Side-chain preferences of a nanobody directed at a dynein regulatory complex protein

The most distinctive residue of this site is a lysine that sits on a short loop between helices, with acidic side chains of the binder gathered around it. It belongs to dynein regulatory complex protein 8-like from Cydia, of which the sequence below may be a single domain. The binder is a nanobody (VHH) of 126 residues. All structures and outcomes here are computed, reflecting predicted interface quality with no experiment behind them.

Target sequence: MAKNEPKIQANNDMEKKIMEEFEVFDHSGKQVVDVREIGTILRSLGCCPTEAEVQEVILATENKEATGNIPLSNFLPYMCKVLMEHR

Starting nanobody: QVQLVESGGGSVQAGGSLRLSCAASGNTFRIFNMGWFRQAPGKEREGVAALSVYDGKTYYADSVKGRFTVSLDNAKNTVYLQMNSLKPEDTALYYCAAGLRVDVDDYLSVSEYDYWGQGTQVTVSA

Co-folded model of the target and the binder:
């Protein structure tokens, strides 16, 4: 169990799917992923992002220290907004 | 690129009310936070009120709590600042700001915002 408490929980099927695909790449168990994996995560969610779109995700969600990590706490609300607005 | 245009400023006597509007245009899809800031002559720009577009939570400076209300009309990409019980010390140029980052440490900090409007003047006479 990671040290980040409380742990983020899904409130609906969309959030559950986003978290499931994110978790595949959360190798440390701390609910973070490497920025280099975002394109793959987006494609596993059914998106077809351009490289520019991948960069937009990274710019909005990468930790503020810009150390190449994207926390789930940033990724989940971002993806919920993106998926809700494009449907 | 995002453009922000404020309106609704003007002159009012103390105790009166004004409603400011900020219309966002351009690539507004990417906006996660909206804020209102103000700057009186000779003073630093300070945060007044802000909201998170994602969850609708609102944040207020202590000096305006209970008097000002920030709200959002997502359909029109417009944020409002309802200012009641106005005081002479509320006199300032009021700016709308938009932030693109999901995470925010201080919703009332200038450094959290990426795009700014031109400002609208609010003048409150005694």
């Amino acid at each position: 169990m990671a040290k980040n408490e409380p742990k983020i929980q899904a409130n609906n099927d969309m959030e559950k799917k986003i978290m499931e695909e994110f978790e595949v790449f959360d190798h440390s168990g701390k609910q973070v992923v490497d920025v280099r994996e975002i394109g793959t995560i987006l494609r596993s969610l059914g998106c077809c992002p351009t490289e520019a779109e991948v960069q937009e995700v990274i710019l909005a969600t990468e930790n503020k220290e810009a150390t190449g990590n994207i926390p789930l706490s940033n990724f989940l609300p971002y993806m919920c907004k993106v998926l809700m607005e494009h449907r | 690129q995002v453009q922000l245009v404020e309106s609704g400023g003007g002159s009012v006597q103390a105790g009166g009310s004004l409603r400011l509007s900020c219309a966002a245009s351009g690539n507004t899809f990417r906006i996660f936070n909206m804020g209102w800031f103000r700057q009186a002559p000779g003073k630093e720009r300070e945060g007044v009120a802000a909201l998170s577009v994602y969850d609708g939570k609102t944040y207020y400076a202590d000096s305006v709590k209970g008097r000002f209300t920030v709200s959002l009309d997502n359909a029109k990409n417009t944020v409002y600042l309802q200012m009641n019980s106005l005081k002479p010390e509320d006199t300032a140029l009021y700016y709308c700001a938009a932030g693109l980052r999901v995470d925010v440490d201080d919703y009332l900090s200038v450094s959290e915002y990426d795009y700014w409007g031109q400002g609208t003047q609010v003048t409150v006479s005694a």

Numbering runs sequentially along each chain and follows no antibody scheme. In the starting model, the loop lysine, Lys64, forms salt bridges with Asp105 and Glu112 of the binder's CDR3, while binder Val102 rests against the target's Asn74, Pro77 and Tyr78. CDR1 and CDR2 meet the helical surface around target Pro77 and Lys81. Each mutant carries one substitution and is compared with the template, meaning the best design up to that point.

1. D105E, in CDR3, decreases predicted affinity. Asp105 of the template forms a salt bridge with target Lys64, whereas the mutant cannot be placed on the target with confidence. Glutamate keeps the negative charge and adds a methylene group, so the position of the carboxylate may matter as well as its charge. Asp105 is retained.

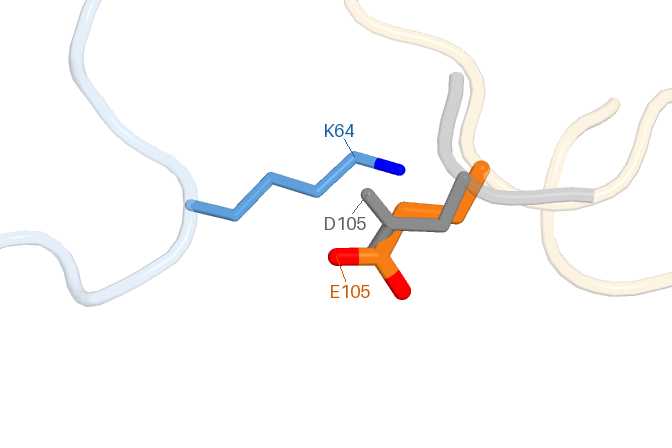
D105E beside target Lys64, with the old side chain in gray, the new one in orange and the target in blue. The close-ups each come from a single predicted structure, whose polar contacts are dashed; the discussion ignores those that don't recur across predictions.

2. The CDR1 substitution F32L is computed to be unfavorable. Phe32 lies against the target's Pro77, Tyr78 and Lys81, and no reliable binding geometry emerges with leucine. Both residues are hydrophobic, which suggests that exchanging a flat ring for leucine's forked tip gives a poorer fit in shape. The template is unchanged.

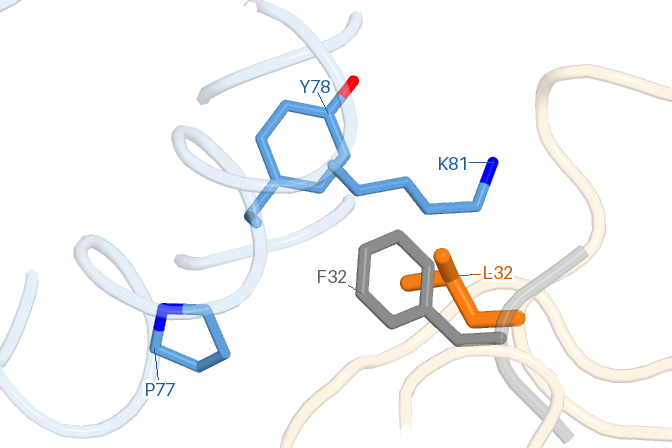
F32L with target residues Pro77, Tyr78 and Lys81.

3. With Y54L, in CDR2, predicted affinity increases. The tyrosine rests on target Pro77, while the leucine lies against Lys81. A lysine carries a hydrocarbon stem beneath its charged tip, and a compact aliphatic side chain may fit this surface more easily than a phenol ring does. This mutant becomes the template.

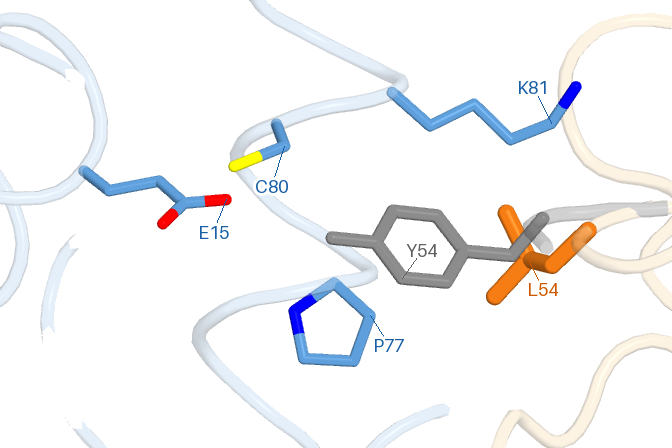
Y54L among target residues Glu15, Pro77, Cys80 and Lys81.

4. F32Q, in CDR1, brings a large predicted loss. In the current template Phe32 contacts target Tyr78 and Lys81, but the glutamine mutant has no dependable placement. A plausible reading is that a polar amide, which is costly to withdraw from water without hydrogen-bond partners, is poorly suited to packing beside the tyrosine ring. The substitution is discarded.

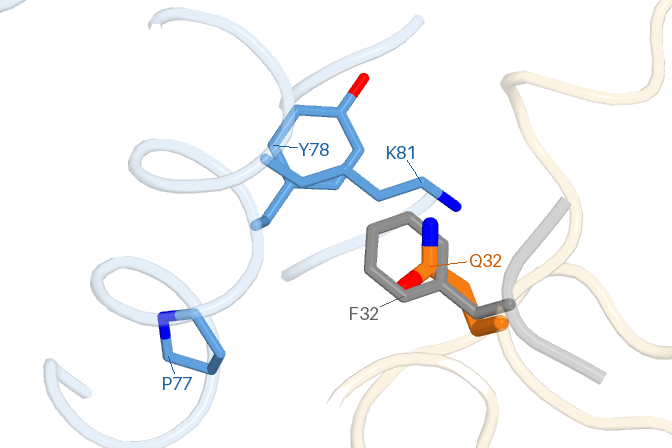
Binder position 32 in F32Q, shown with target Pro77, Tyr78 and Lys81.

5. Predicted affinity is lower for L100Y, in CDR3. Leu100 only grazes target Ala60. The tyrosine packs against target Leu59, and binder Asp103 gains a hydrogen bond from its backbone to target Lys64. These added contacts do not explain the result, and they show that a fuller interface need not be a better one. Leu100 stays.

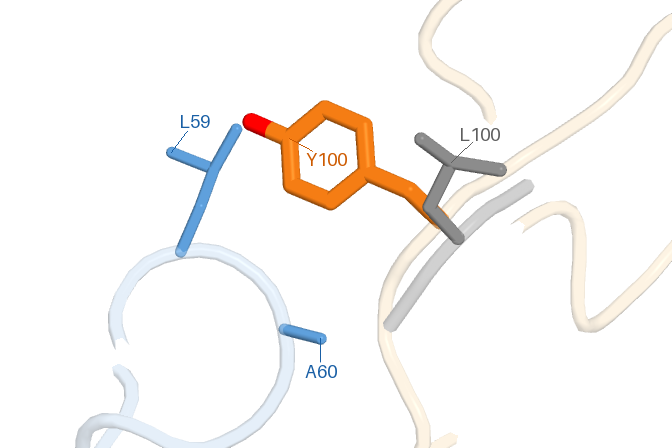
L100Y next to Leu59 and Ala60 of the target.

6. The CDR3 mutant V102I is inferior by the score. Val102 makes a main-chain hydrogen bond with the backbone of target Ala60 and fits against Asn74, Pro77 and Tyr78. With isoleucine, the modelled complex becomes uncertain. Since the side chain grows by only one carbon, the space here appears tight, and the template keeps valine.

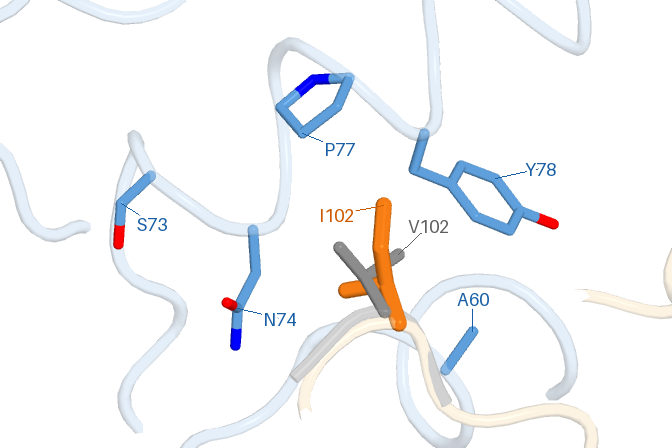
V102I with the target's Ala60, Ser73, Asn74, Pro77 and Tyr78.

7. R30L, in CDR1, leaves predicted affinity about the same. Arg30 lies against target Glu56 and forms a salt bridge with it, whereas leucine merely brushes Glu56, Tyr78 and Lys81. Meanwhile the backbone of binder Ile31 gains a hydrogen bond to target Lys81. Either this compensates, or the salt bridge contributes little to begin with. The template retains Arg30.

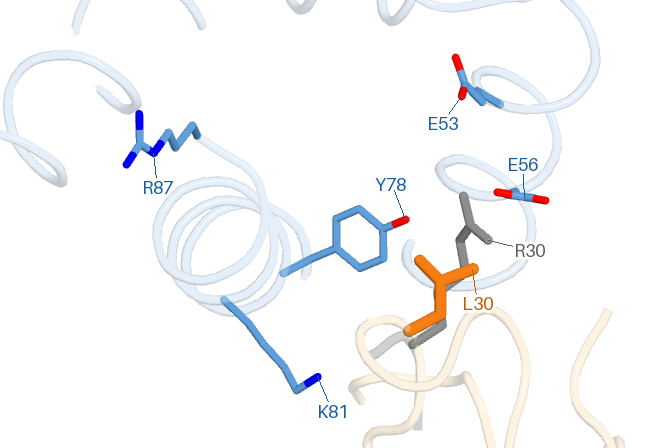
R30L and target residues including Glu56, Tyr78 and Lys81.

8. D103Q, in CDR3, is computed to be favorable. Asp103 touches target Lys64 and Asn74 and hydrogen-bonds to the latter. Glutamine preserves that bond and the Lys64 packing, and adds hydrogen bonds to the Lys64 backbone and to Glu65, although binder Val102 loses contact with target Pro77. A longer, neutral amide can donate hydrogen bonds where a carboxylate cannot, which probably suits this glutamate-bearing loop. Gln103 is carried forward alongside Leu54.

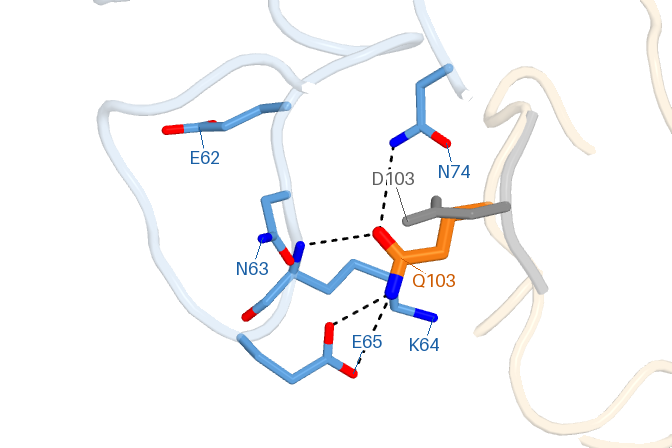
D103Q beside target Glu62, Asn63, Lys64, Glu65 and Asn74.

9. With V102F, in CDR3, predicted affinity decreases sharply. The template's valine still bonds through its main chain to target Ala60 and nestles against Asn74 and Tyr78, while the phenylalanine mutant yields no trustworthy complex. Taken with the isoleucine result, this points to a size limit, with the bulkier replacement paying the heavier penalty. Val102 remains.

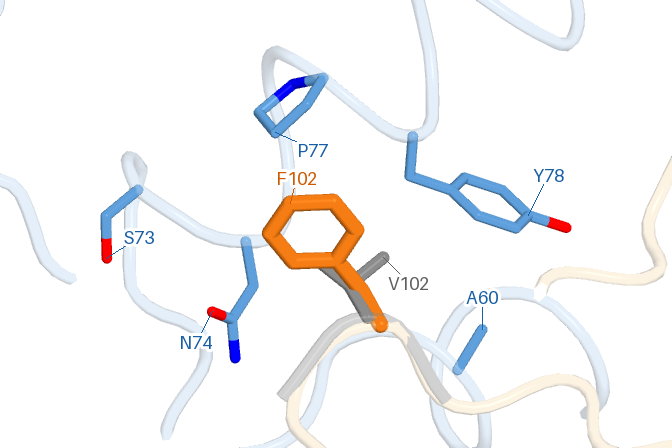
V102F shown with Ala60, Ser73, Asn74, Pro77 and Tyr78 of the target.

10. The CDR1 substitution I31Y is computed to be strongly unfavorable. Ile31 in this template hydrogen-bonds to target Lys81 through its backbone, and the mutant's position on the target is unresolved. Tyrosine has the same backbone groups, so the contact alone does not account for the loss. The side chain may instead help shape CDR1. Tyrosine is not adopted.

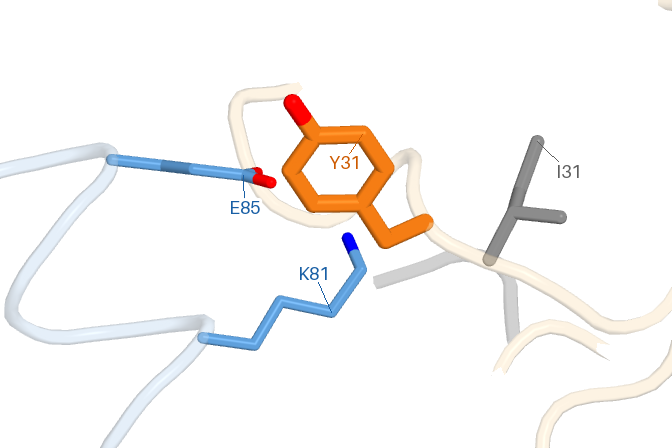
I31Y laid onto the pose of the earlier design, with target Lys81 and Glu85.

11. For I31L, at the same position, predicted affinity is much lower. The template's backbone bond to target Lys81 again gives way to an uncertain binding mode. Leucine matches isoleucine in size and is similarly hydrophobic, so bulk cannot explain both results. Leucine and tyrosine each lack branching at the beta carbon, which may be what holds this backbone in place. Ile31 is kept.

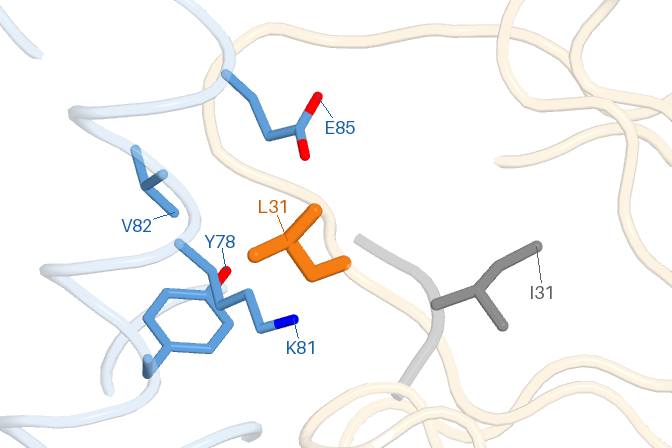
I31L near target Tyr78, Lys81, Val82 and Glu85.

12. Q103N, in CDR3, gives a predicted loss. Gln103 hydrogen-bonds to target Glu65, Asn74 and the Lys64 backbone. The shorter asparagine bonds instead to the backbones of target Leu59 and Glu62, uses its own main chain to bond with Ala60 and Lys64, and lies against Ala60, Thr61 and Lys64. Binder Arg101 gains packing with target Ala60, while binder Arg30 loses its packing with Glu56. This rearrangement apparently cannot replace glutamine's reach, and Gln103 stays.

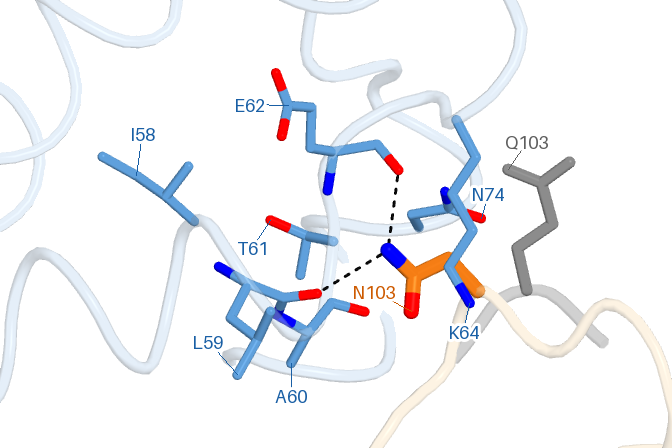
Q103N with target residues including Leu59, Ala60, Thr61, Glu62 and Lys64.

13. Predicted affinity decreases with E112Q, in CDR3. Glu112 forms a salt bridge with target Lys64, whereas glutamine makes only glancing contact, and binder Gln103 also stops packing against that lysine. Because glutamate and glutamine are nearly the same size, the missing charge is the likely cause. The template keeps Glu112.

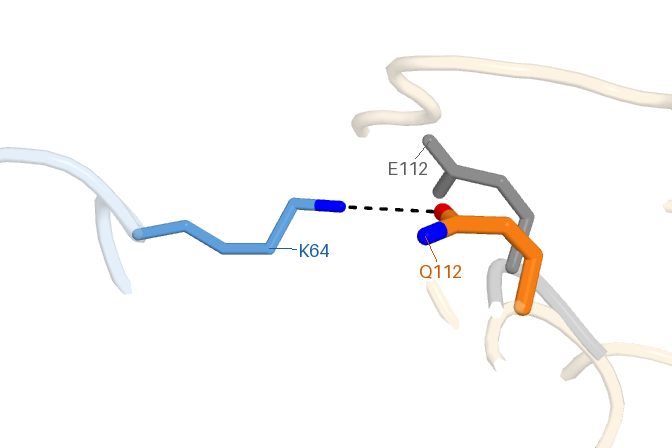
E112Q and the target's Lys64.

14. The CDR1 mutant F32V is superior by the score. Phe32 contacts target Tyr78 and Lys81, and valine keeps only Tyr78. Binder Leu54, which is not packed against target Lys81 in this template, regains that contact, while binder Gln103 loses its hydrogen bond to Asn74. Given the leucine and glutamine results, albeit in earlier templates, a short, beta-branched hydrophobe may be what fits Tyr78 while leaving room for Leu54. Val32 joins the template.

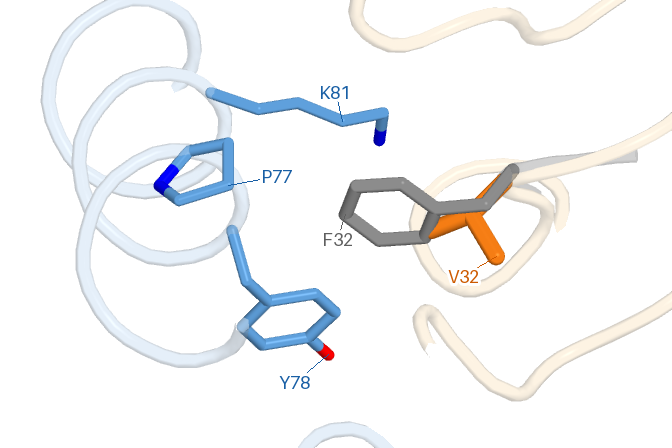
F32V alongside Pro77, Tyr78 and Lys81 of the target.

15. L54R, in CDR2, produces a large predicted loss. Leu54 now lies across target Pro77 and Lys81, and no convincing arrangement is found for the arginine mutant. The substitution would put a long, positively charged side chain beside a lysine, so charge repulsion and the loss of nonpolar packing are both plausible causes. Leu54 is retained.

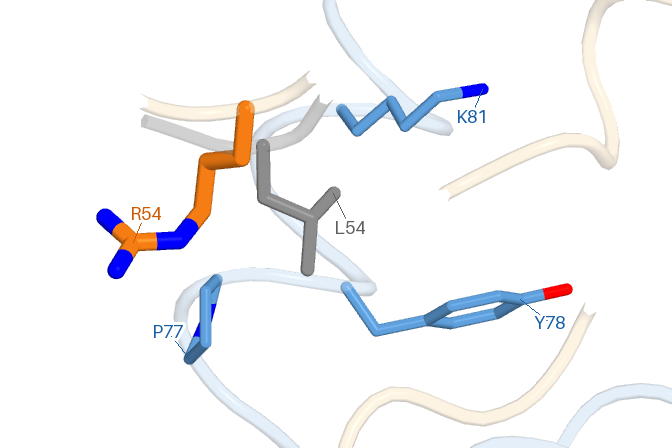
L54R with target Pro77, Tyr78 and Lys81.

16. R101M, in CDR3, is computed to be unfavorable. Arg101, which hydrogen-bonds to the target backbone in the starting model, has only marginal contact with target Leu59 and Ala60 in this template. Methionine settles against target Lys64. The contacts offer no clear reason for the loss, though a positive charge may be useful near the target's glutamates. Arg101 stays.

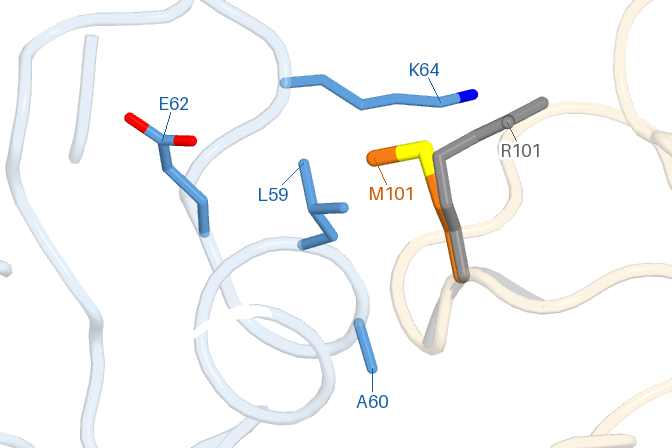
R101M among target residues Leu59, Ala60, Glu62 and Lys64.

17. With Q103D, which restores the starting residue at this CDR3 position, predicted affinity is far lower. Aspartate keeps the packing with target Lys64 and the bond to its backbone, and adds a bond from its own main chain, but the hydrogen bond to Glu65 disappears. Binder Asp105 also ceases to sit close to the like-charged Glu65, a relief that is evidently insufficient. The result supports a role for an amide that reaches Glu65, and the template is unchanged.

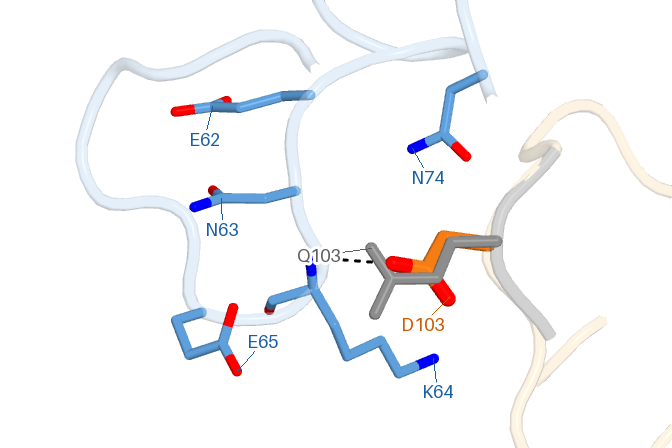
Q103D shown with target Glu62, Asn63, Lys64, Glu65 and Asn74.

The best design overall is mutant 14, which combines Y54L, D103Q and F32V. Its interface is modelled with confidence, and its predicted affinity is far higher than that of the starting nanobody.

Final nanobody: QVQLVESGGGSVQAGGSLRLSCAASGNTFRIVNMGWFRQAPGKEREGVAALSVLDGKTYYADSVKGRFTVSLDNAKNTVYLQMNSLKPEDTALYYCAAGLRVQVDDYLSVSEYDYWGQGTQVTVSA

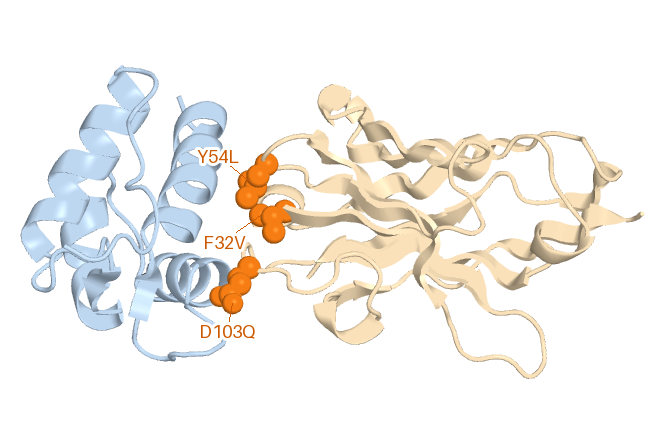
The whole final complex, with the target in pale blue, the binder in pale orange and the side chains changed by F32V, Y54L and D103Q as orange spheres.

At the target's loop, the predictions favor charge pairing and polar groups of the proper length. Binder Asp105 and Glu112 form salt bridges with target Lys64, and lengthening the former or neutralizing the latter lowers predicted affinity. At binder position 103, glutamine is preferred to both aspartate and asparagine, probably because it combines a hydrogen-bond donor with enough length to reach target Glu65.

On the target's helices, the predictions favor compact aliphatic side chains: binder Val32 against Tyr78, Leu54 against Pro77 and Lys81, and Val102 against Asn74 and Tyr78, with its backbone bonded to Ala60. The backbone of binder Phe29 also bonds to target Lys81. Binder Ile31, Leu100 and Arg101 are best kept, although their contacts do not show why, while position 30 accepts leucine with little predicted change.

The changes the predictions most disfavor in the binder are aromatic bulk at 102, glutamine at 32, arginine at 54, aspartate at 103 and either tested replacement of Ile31. Even exchanges that look conservative, such as isoleucine for valine at 102 or leucine for isoleucine at 31, carry a predicted cost, so side-chain length and branching deserve as much attention here as chemical class.